# Mutating a nanobody against a DUF1330 protein

The target is a DUF1330 domain-containing protein from Pseudomonadota.

Target sequence: MSAYVVMIRDRINDNTELETYRHMAPRAREGHAVTSLASYGALEVLEGAPADGVVILQFPSMEDARRWYDSPYYQAARAHRRLAADYRVLIVDGVADTNGTAH

Starting nanobody, numbered sequentially along the chain: QVQLQESGGGLVQAGGSLRLSCAASGRTFNILTMGWFRQAPGKEREFVAAIIVAIDIPNYADSVKGRFTISRDNAKNTVYLQMNSLKPEDTAVYYCAALRPISATSPKKYWGQGTQVTVSS

Predicted complex (target, then binder):
Amino acid sequence: MSAYVVMIRDRINDNTELETYRHMAPRAREGHAVTSLASYGALEVLEGAPADGVVILQFPSMEDARRWYDSPYYQAARAHRRLAADYRVLIVDGVADTNGTAH
Amino acid sequence: QVQLQESGGGLVQAGGSLRLSCAASGRTFNILTMGWFRQAPGKEREFVAAIIVAIDIPNYADSVKGRFTISRDNAKNTVYLQMNSLKPEDTAVYYCAALRPISATSPKKYWGQGTQVTVSS
């Protein structure tokens, strides 16, 4: 069962800190089973508040996502990210595979 | 408060080396990262290198990777930037920075006054 981290950048406040985070964040993934599904690609806000960037990461589980988020390396990078920009960061459980439950 | 004092800047010929130092004083007990940024005339300040203090792991900008080395003296709260194979495009004011939590959720960045590095052909 996959879990997903969704990171929504609402506003950039400090480009220098954003560049610092950009160099740190990829290395924070080392040692974690993580797949990048979207990384600041072109986006269109269809409804709701403005956003200028989205990252979506896939992990094997909610626990694996939390372990990455709580890691010392990511927490140091996160401190720079928080100075750099306003984000919303969510972990969400993926849908279950129901192939084996048909009547 | 954290105070940062840079040293080691100067004039050097292309291909040469310089070593920058940055000493931190004041409330230094939980600094999260220390690093170097630079600003050339007419350009925005850019990231050069940073070190994550708790795990002693460096990070580098692509433009300096392989030429610059950041290191730390854990006993002296001092970070160094060894700059080798210097190029004229490395000419800039180099700023030391430290990032420290002020509260459980709020980081604060501190800057030094900067030191000039000039690389001549």
């Amino acid at each position: 069962m996959s879990a997903y981290v969704v990171m929504i950048r609402d506003r950039i406040n400090d480009n220098t800190e954003l560049e610092t985070y950009r160099h740190m964040a990829p290395r924070a993934r080392e040692g974690h089973a993580v797949t990048s599904l979207a990384s600041y690609g072109a986006l269109e806000v269809l409804e709701g508040a403005p956003a200028d960037g989205v990252v979506i990461l896939q992990f094997p589980s909610m626990e694996d996502a939390r372990r990455w988020y709580d890691s010392p390396y990511y927490q140091a990078a996160r401190a720079h990210r928080r100075l750099a920009a306003d984000y919303r960061v969510l972990i969400v459980d993926g849908v279950a595979d129901t192939n084996g439950t048909a009547h | 408060q954290v105070q940062l004092q840079e040293s080691g800047g100067g004039l050097v010929q292309a291909g040469g080396s310089l070593r920058l130092s940055c000493a931190a004083s004041g409330r230094t007990f939980n600094i999260l990262t220390m690093g170097w940024f630079r600003q050339a005339p007419g350009k925005e300040r850019e990231f050069v290198a940073a070190i994550i203090v708790a795990i002693d792991i460096p990070n580098y900008a692509d433009s300096v990777k392989g030429r610059f080395t950041i290191s730390r003296d854990n006993a002296k709260n001092t970070v160094y930037l060894q700059m080798n194979s210097l190029k004229p495009e490395d000419t800039a004011v180099y700023y030391c920075a430290a990032l420290r939590p002020i509260s459980a959720t709020s980081p604060k960045k501190y800057w030094g006054q900067g030191t000039q590095v000039t690389v001549s052909s």

Every structure here, and every gain, loss or tie, is a computed prediction rather than a measurement.

## T105Y

T105Y, in CDR3, leaves computed binding about level. Threonine and tyrosine both hydrogen-bond to target R82 through their backbone, and the ring adds no contact. The starting design remains the parent sequence.

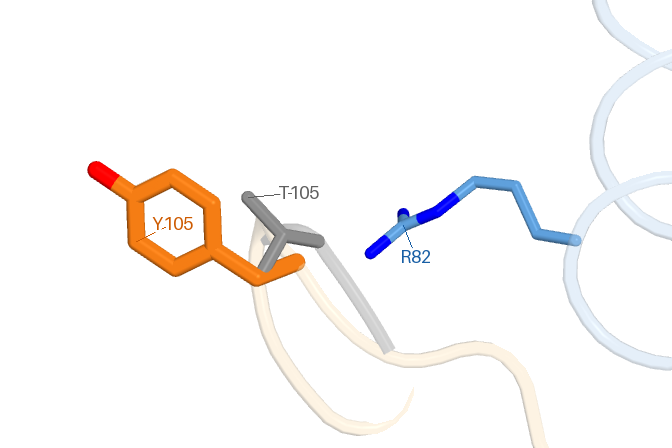
T105Y beside target R82, with the old side chain gray, the new one orange and the target blue. Each close-up shows one of several predicted models, with close polar atoms joined by dashes; the discussion ignores those that don't recur across predictions.

## P58A, L99S, T105N

Combining P58A in CDR2 with L99S and T105N in CDR3 gives a large predicted loss. No reliable pose emerges. Serine may be too small and polar to replace leucine against target A79, H80 and L83, but its effect is not isolated.

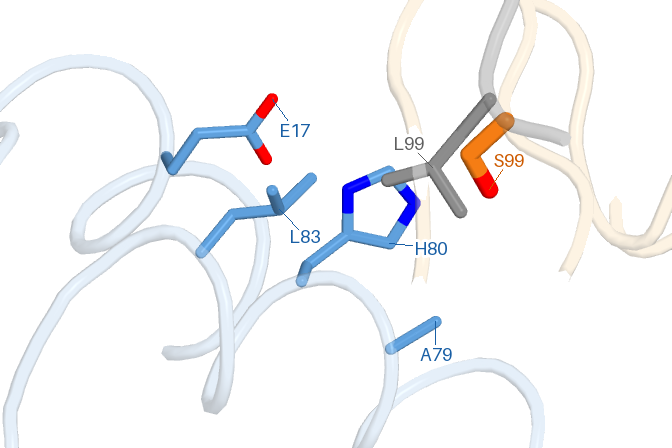
L99S with target E17, A79, H80 and L83.

## I57A, P58T, T105D

With I57A and P58T in CDR2, plus T105D, the candidate outperforms the parent sequence in silico. A57 still rests against target Y73, and T58 keeps the backbone hydrogen bond to target R27. D105 retains its backbone bond and adds salt bridges to target R78 and R82. Pairing a carboxylate with these arginines is a plausible source of the gain, although the other mutations may contribute. All three are carried forward.

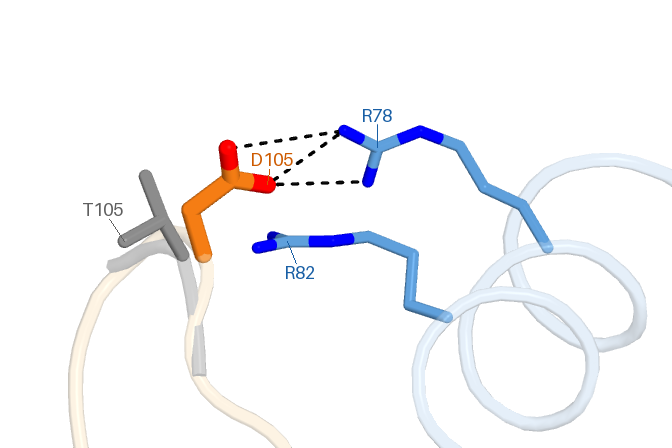
T105D with target R78 and R82.

## A57V, S106E

Computed binding goes down with A57V and the CDR3 mutation S106E. Valine meets target Y73 as alanine did, while glutamate only grazes target R82 and forms no salt bridge. These contacts leave the loss unexplained.

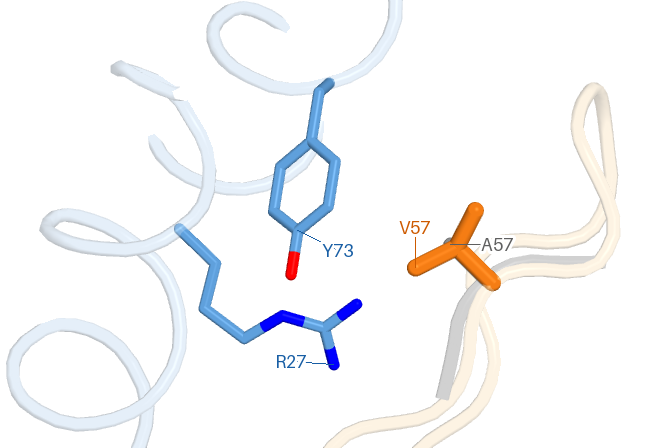
A57V with target R27 and Y73.

## P101L

P101L, in CDR3, ranks higher and joins the parent sequence. Neither side chain touches the target consistently, so the gain may be indirect: removing proline's ring frees the backbone and could let the loop settle differently.

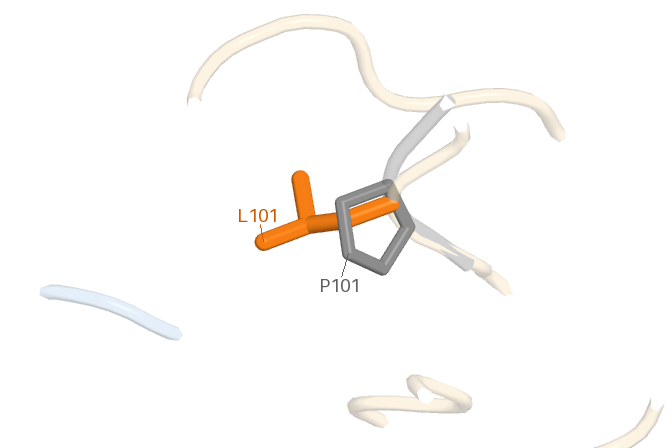
P101L, with no target residue near enough to show.

## D105E, P107M, K109F

The CDR3 mutations D105E, P107M and K109F underperform badly in silico, yielding no dependable pose. In the parent sequence, D105 pairs with the target arginines, P107 lies against target A79 and L83, and K109 forms a salt bridge with target E17. Phenylalanine cannot make that bridge, though any of the mutations could be responsible.

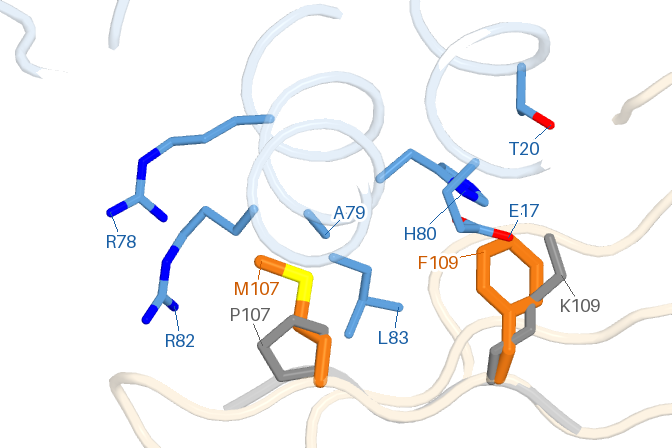
K109F and P107M laid onto the parent's pose, near target E17, A79, R82 and L83.

## I52W, K108F

I52W in CDR2 with K108F in CDR3 ranks far lower. Isoleucine fits against target M24, Y73 and A76, whereas tryptophan reaches R27 and leaves A76. Binder A57 and N59 also lose their contacts with target Y73, suggesting that the bulky indole displaces its neighbours. Position 108 only brushes target L83, before and after.

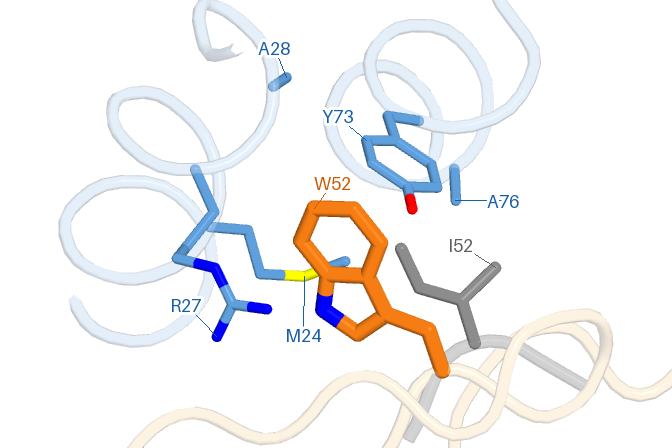
I52W with target M24, R27, Y73 and A76.

## I55R, A57L, D105E

A large predicted loss follows I55R and A57L in CDR2, together with D105E. Glutamate preserves the salt bridges to target R78 and R82, and leucine still meets target Y73. The clearest change is at binder position 55, where arginine gives up isoleucine's nonpolar packing on target P72 and Y73.

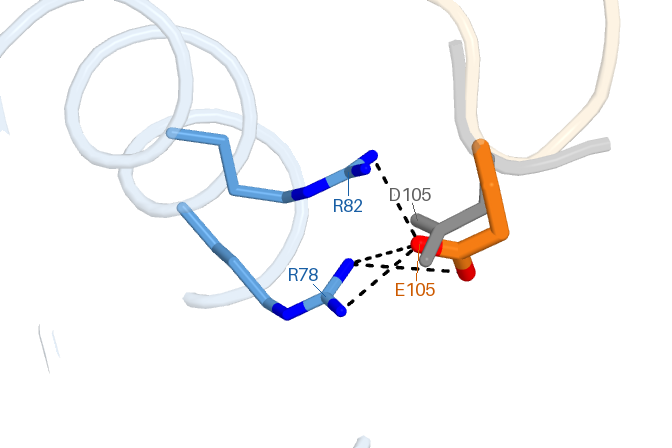
D105E with target R78 and R82.

## I52M, L99M

The pair I52M and L99M underperforms in silico. Each methionine touches the same target residues as its predecessor, while binder K109 gains a hydrogen bond to target T16 and binder I55 leaves target P72. The cause is unclear, though flexible methionines may fit less snugly than branched side chains.

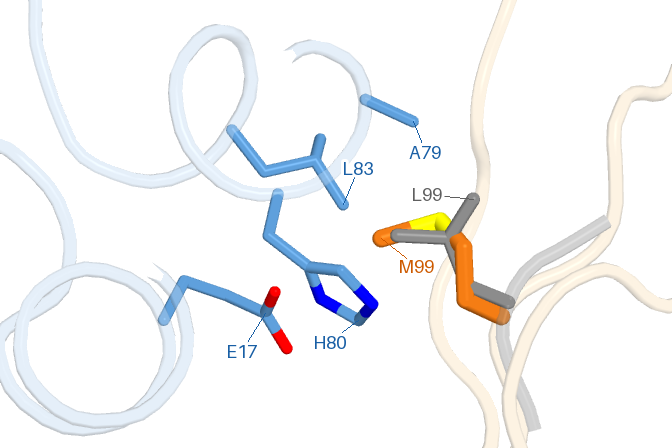
L99M with target E17, A79, H80 and L83.

## V53W, K108R

V53W in CDR2 with K108R makes little difference to computed binding, and neither is kept. Position 53 stays clear of the target, and arginine gives up only lysine's faint touch on target L83. Binder I55 slips off target P72 at no evident cost.

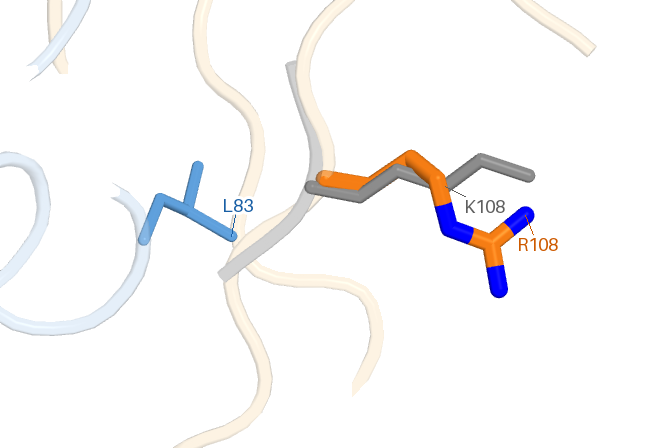
K108R with target L83.

## V53W, A57P, S106N

Together, V53W, A57P and S106N rank lower. W53 makes no lasting contact, P57 still meets target Y73, and N106 skims target R82 as serine does. Proline might strain CDR2, but the contacts offer no explanation.

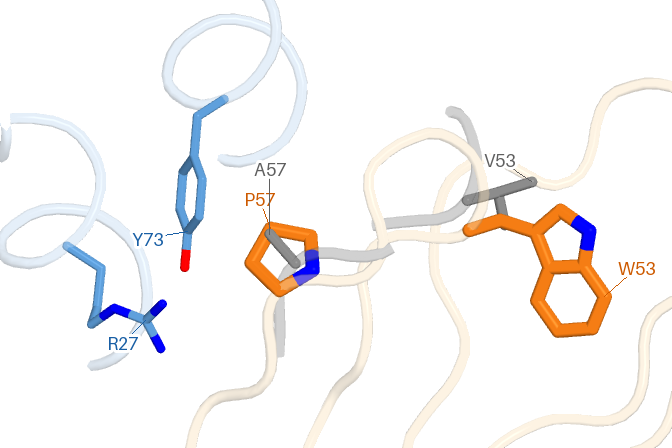
A57P and V53W with target R27 and Y73.

## I55V, L99Q, S106Y

Computed binding falls steeply with I55V, L99Q and S106Y, and no credible pose is found. Valine shortens a side chain that rests on target Y73, and glutamine brings a polar amide to target A79, H80 and L83. As with L99S, polarity at position 99 is suspect but is not tested alone.

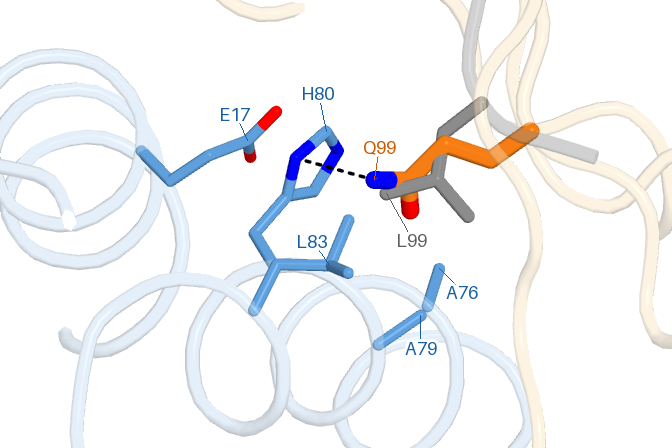
L99Q with target A76, A79, H80 and L83.

## I55A, D105Y

I55A with D105Y brings a large predicted loss. Alanine no longer reaches target P72 or Y73. Tyrosine keeps the backbone bond to target R82 but forfeits the salt bridges to R78 and R82. Both the lost packing and the lost charge probably matter.

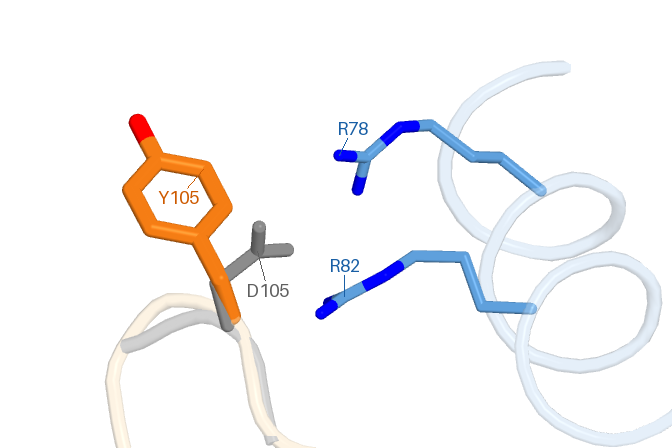
D105Y with target R78 and R82.

## P107D

On its own, P107D lowers computed binding. Proline packs against target A79 and L83, which aspartate hardly reaches, and binder D105 loses its salt bridge to target R82. Despite the arginines nearby, this position appears to need nonpolar contact more than another acid.

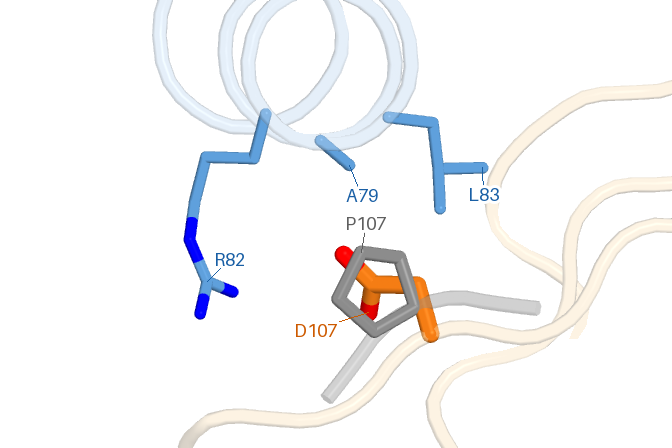
P107D with target A79, R82 and L83.

## A57R, N59D

The CDR2 pair A57R and N59D ranks far lower. Asparagine packs on target M24 and hydrogen-bonds to Y73. Aspartate instead touches target H23, bonds to the M24 backbone and forms a salt bridge with R27, while binder R57 stays against target Y73. The new salt bridge may not repay the lost Y73 bond, or the long arginine may fit poorly.

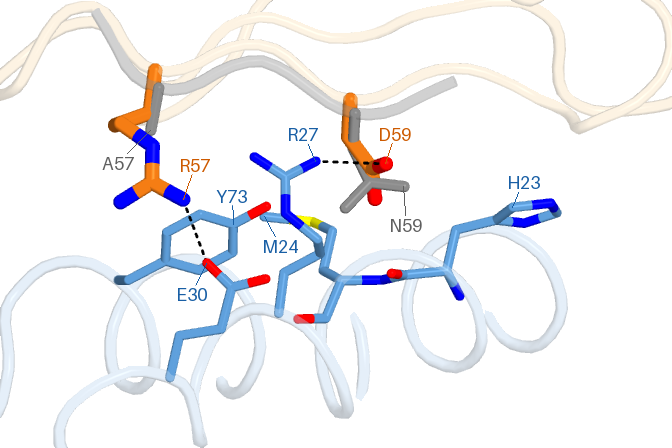
N59D and A57R with target H23, M24, R27 and Y73.

## I52L, P107S, K109I

The candidate carrying I52L, P107S and K109I underperforms in silico. L52 keeps isoleucine's partners. S107 trades packing on target A79 and L83 for a hydrogen bond to the A79 backbone, and I109 lies against target E17 and L83 without a salt bridge. Binder D105 also loses its bridge to target R82, so weaker CDR3 anchoring is a reasonable inference.

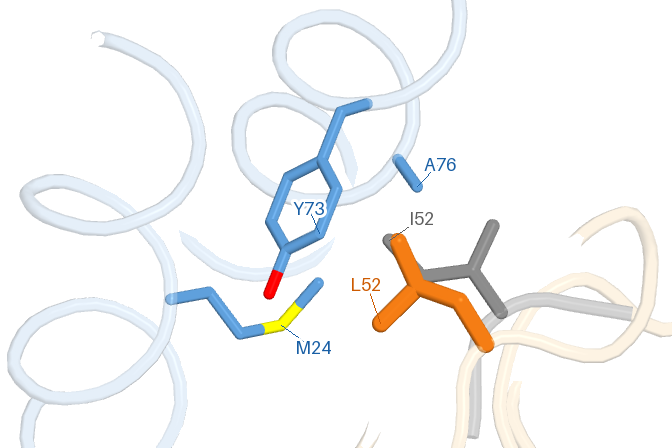
I52L with target M24, Y73 and A76.

## K108R

K108R alone ranks level with the parent sequence and is not adopted. The charge is conserved, and the light touch on target L83 disappears, as does binder I55's contact with target P72. Both contacts seem dispensable.

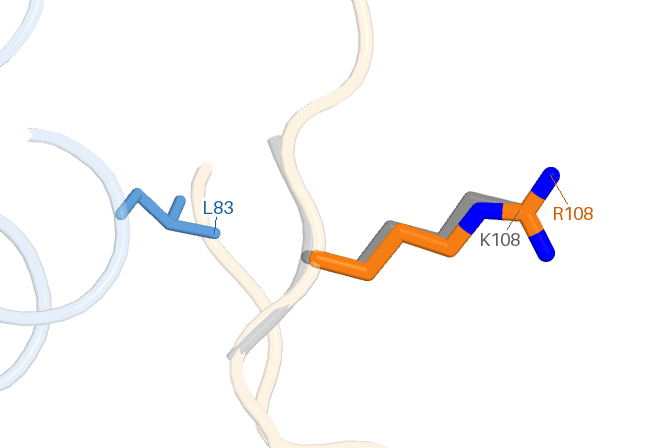
K108R with target L83.

## A57P, S106F

A57P with S106F gives a predicted loss. Proline keeps the contact with target Y73, and phenylalanine, like serine, scarcely meets target R82. The contacts do not account for the result, although both candidates containing A57P rank lower.

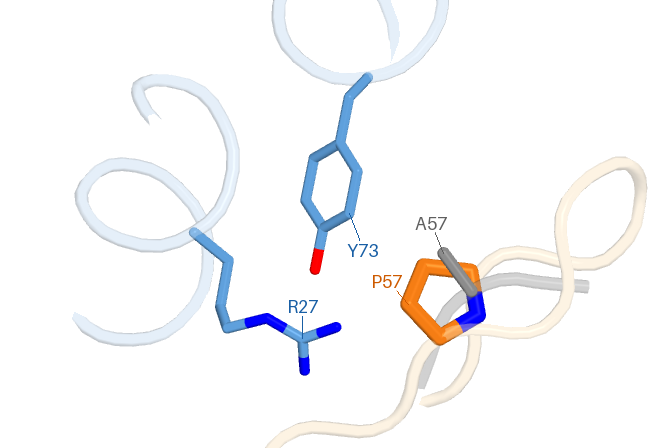
A57P with target R27 and Y73.

## L32V, A54E

Computed binding goes up with L32V in CDR1 and A54E in CDR2, and both are kept. Leucine only grazed target A79, whereas the shorter valine packs against target A76. E54 comes lightly up to target P72, which binder I55 leaves. Closer nonpolar fit at position 32 may explain the gain, but the mutations are not separated.

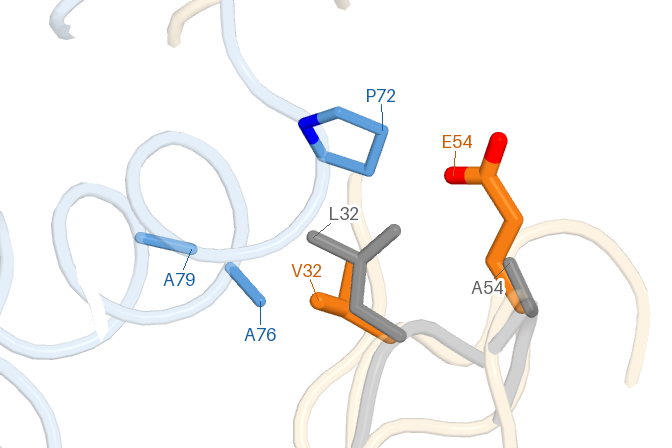
L32V and A54E with target P72, A76 and A79.

## The final design

The best design carries L32V, A54E, I57A, P58T, P101L and T105D. It far outperforms the starting nanobody in silico, with a confidently predicted interface.

Final sequence: QVQLQESGGGLVQAGGSLRLSCAASGRTFNIVTMGWFRQAPGKEREFVAAIIVEIDATNYADSVKGRFTISRDNAKNTVYLQMNSLKPEDTAVYYCAALRLISADSPKKYWGQGTQVTVSS

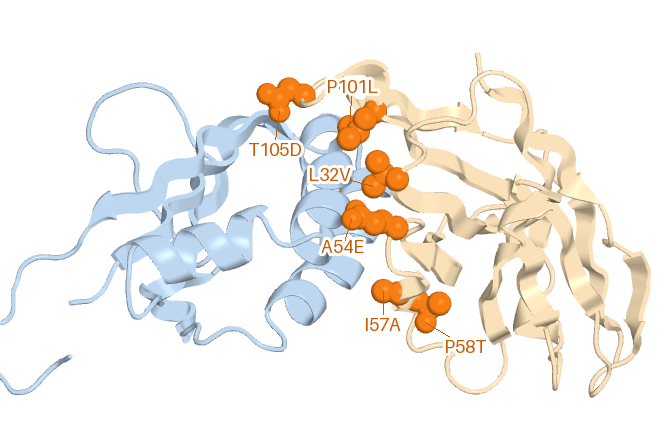
The final complex, with the target pale blue, the binder pale orange and the mutated side chains as orange spheres.

## What the predictions favor

On this helical surface, the predictions favor moderately sized nonpolar side chains. Binder I52 meets target M24, Y73 and A76, with I55 and a small A57 also on Y73, and V32 on A76. Binder L99 and P107 cover target A79 and L83, with L99 also on H80. Framework F37 and F47, never varied, rest on the target stretch from T16 to H23.

Polar groups are favored where they have specific partners: binder D105 with target R78 and R82, K109 with target E17, and N59 with target Y73. Binder T33, also unvaried, hydrogen-bonds to target H80. Leucine is preferred to proline at binder position 101, without steady target contact.

Aspartate at binder position 107 is disfavored on its own. On the weaker evidence of combined mutations, the predictions also advise against tryptophan at 52, replacing I55, enlarging A57, aspartate at 59, polar residues at 99, and replacing D105 or K109.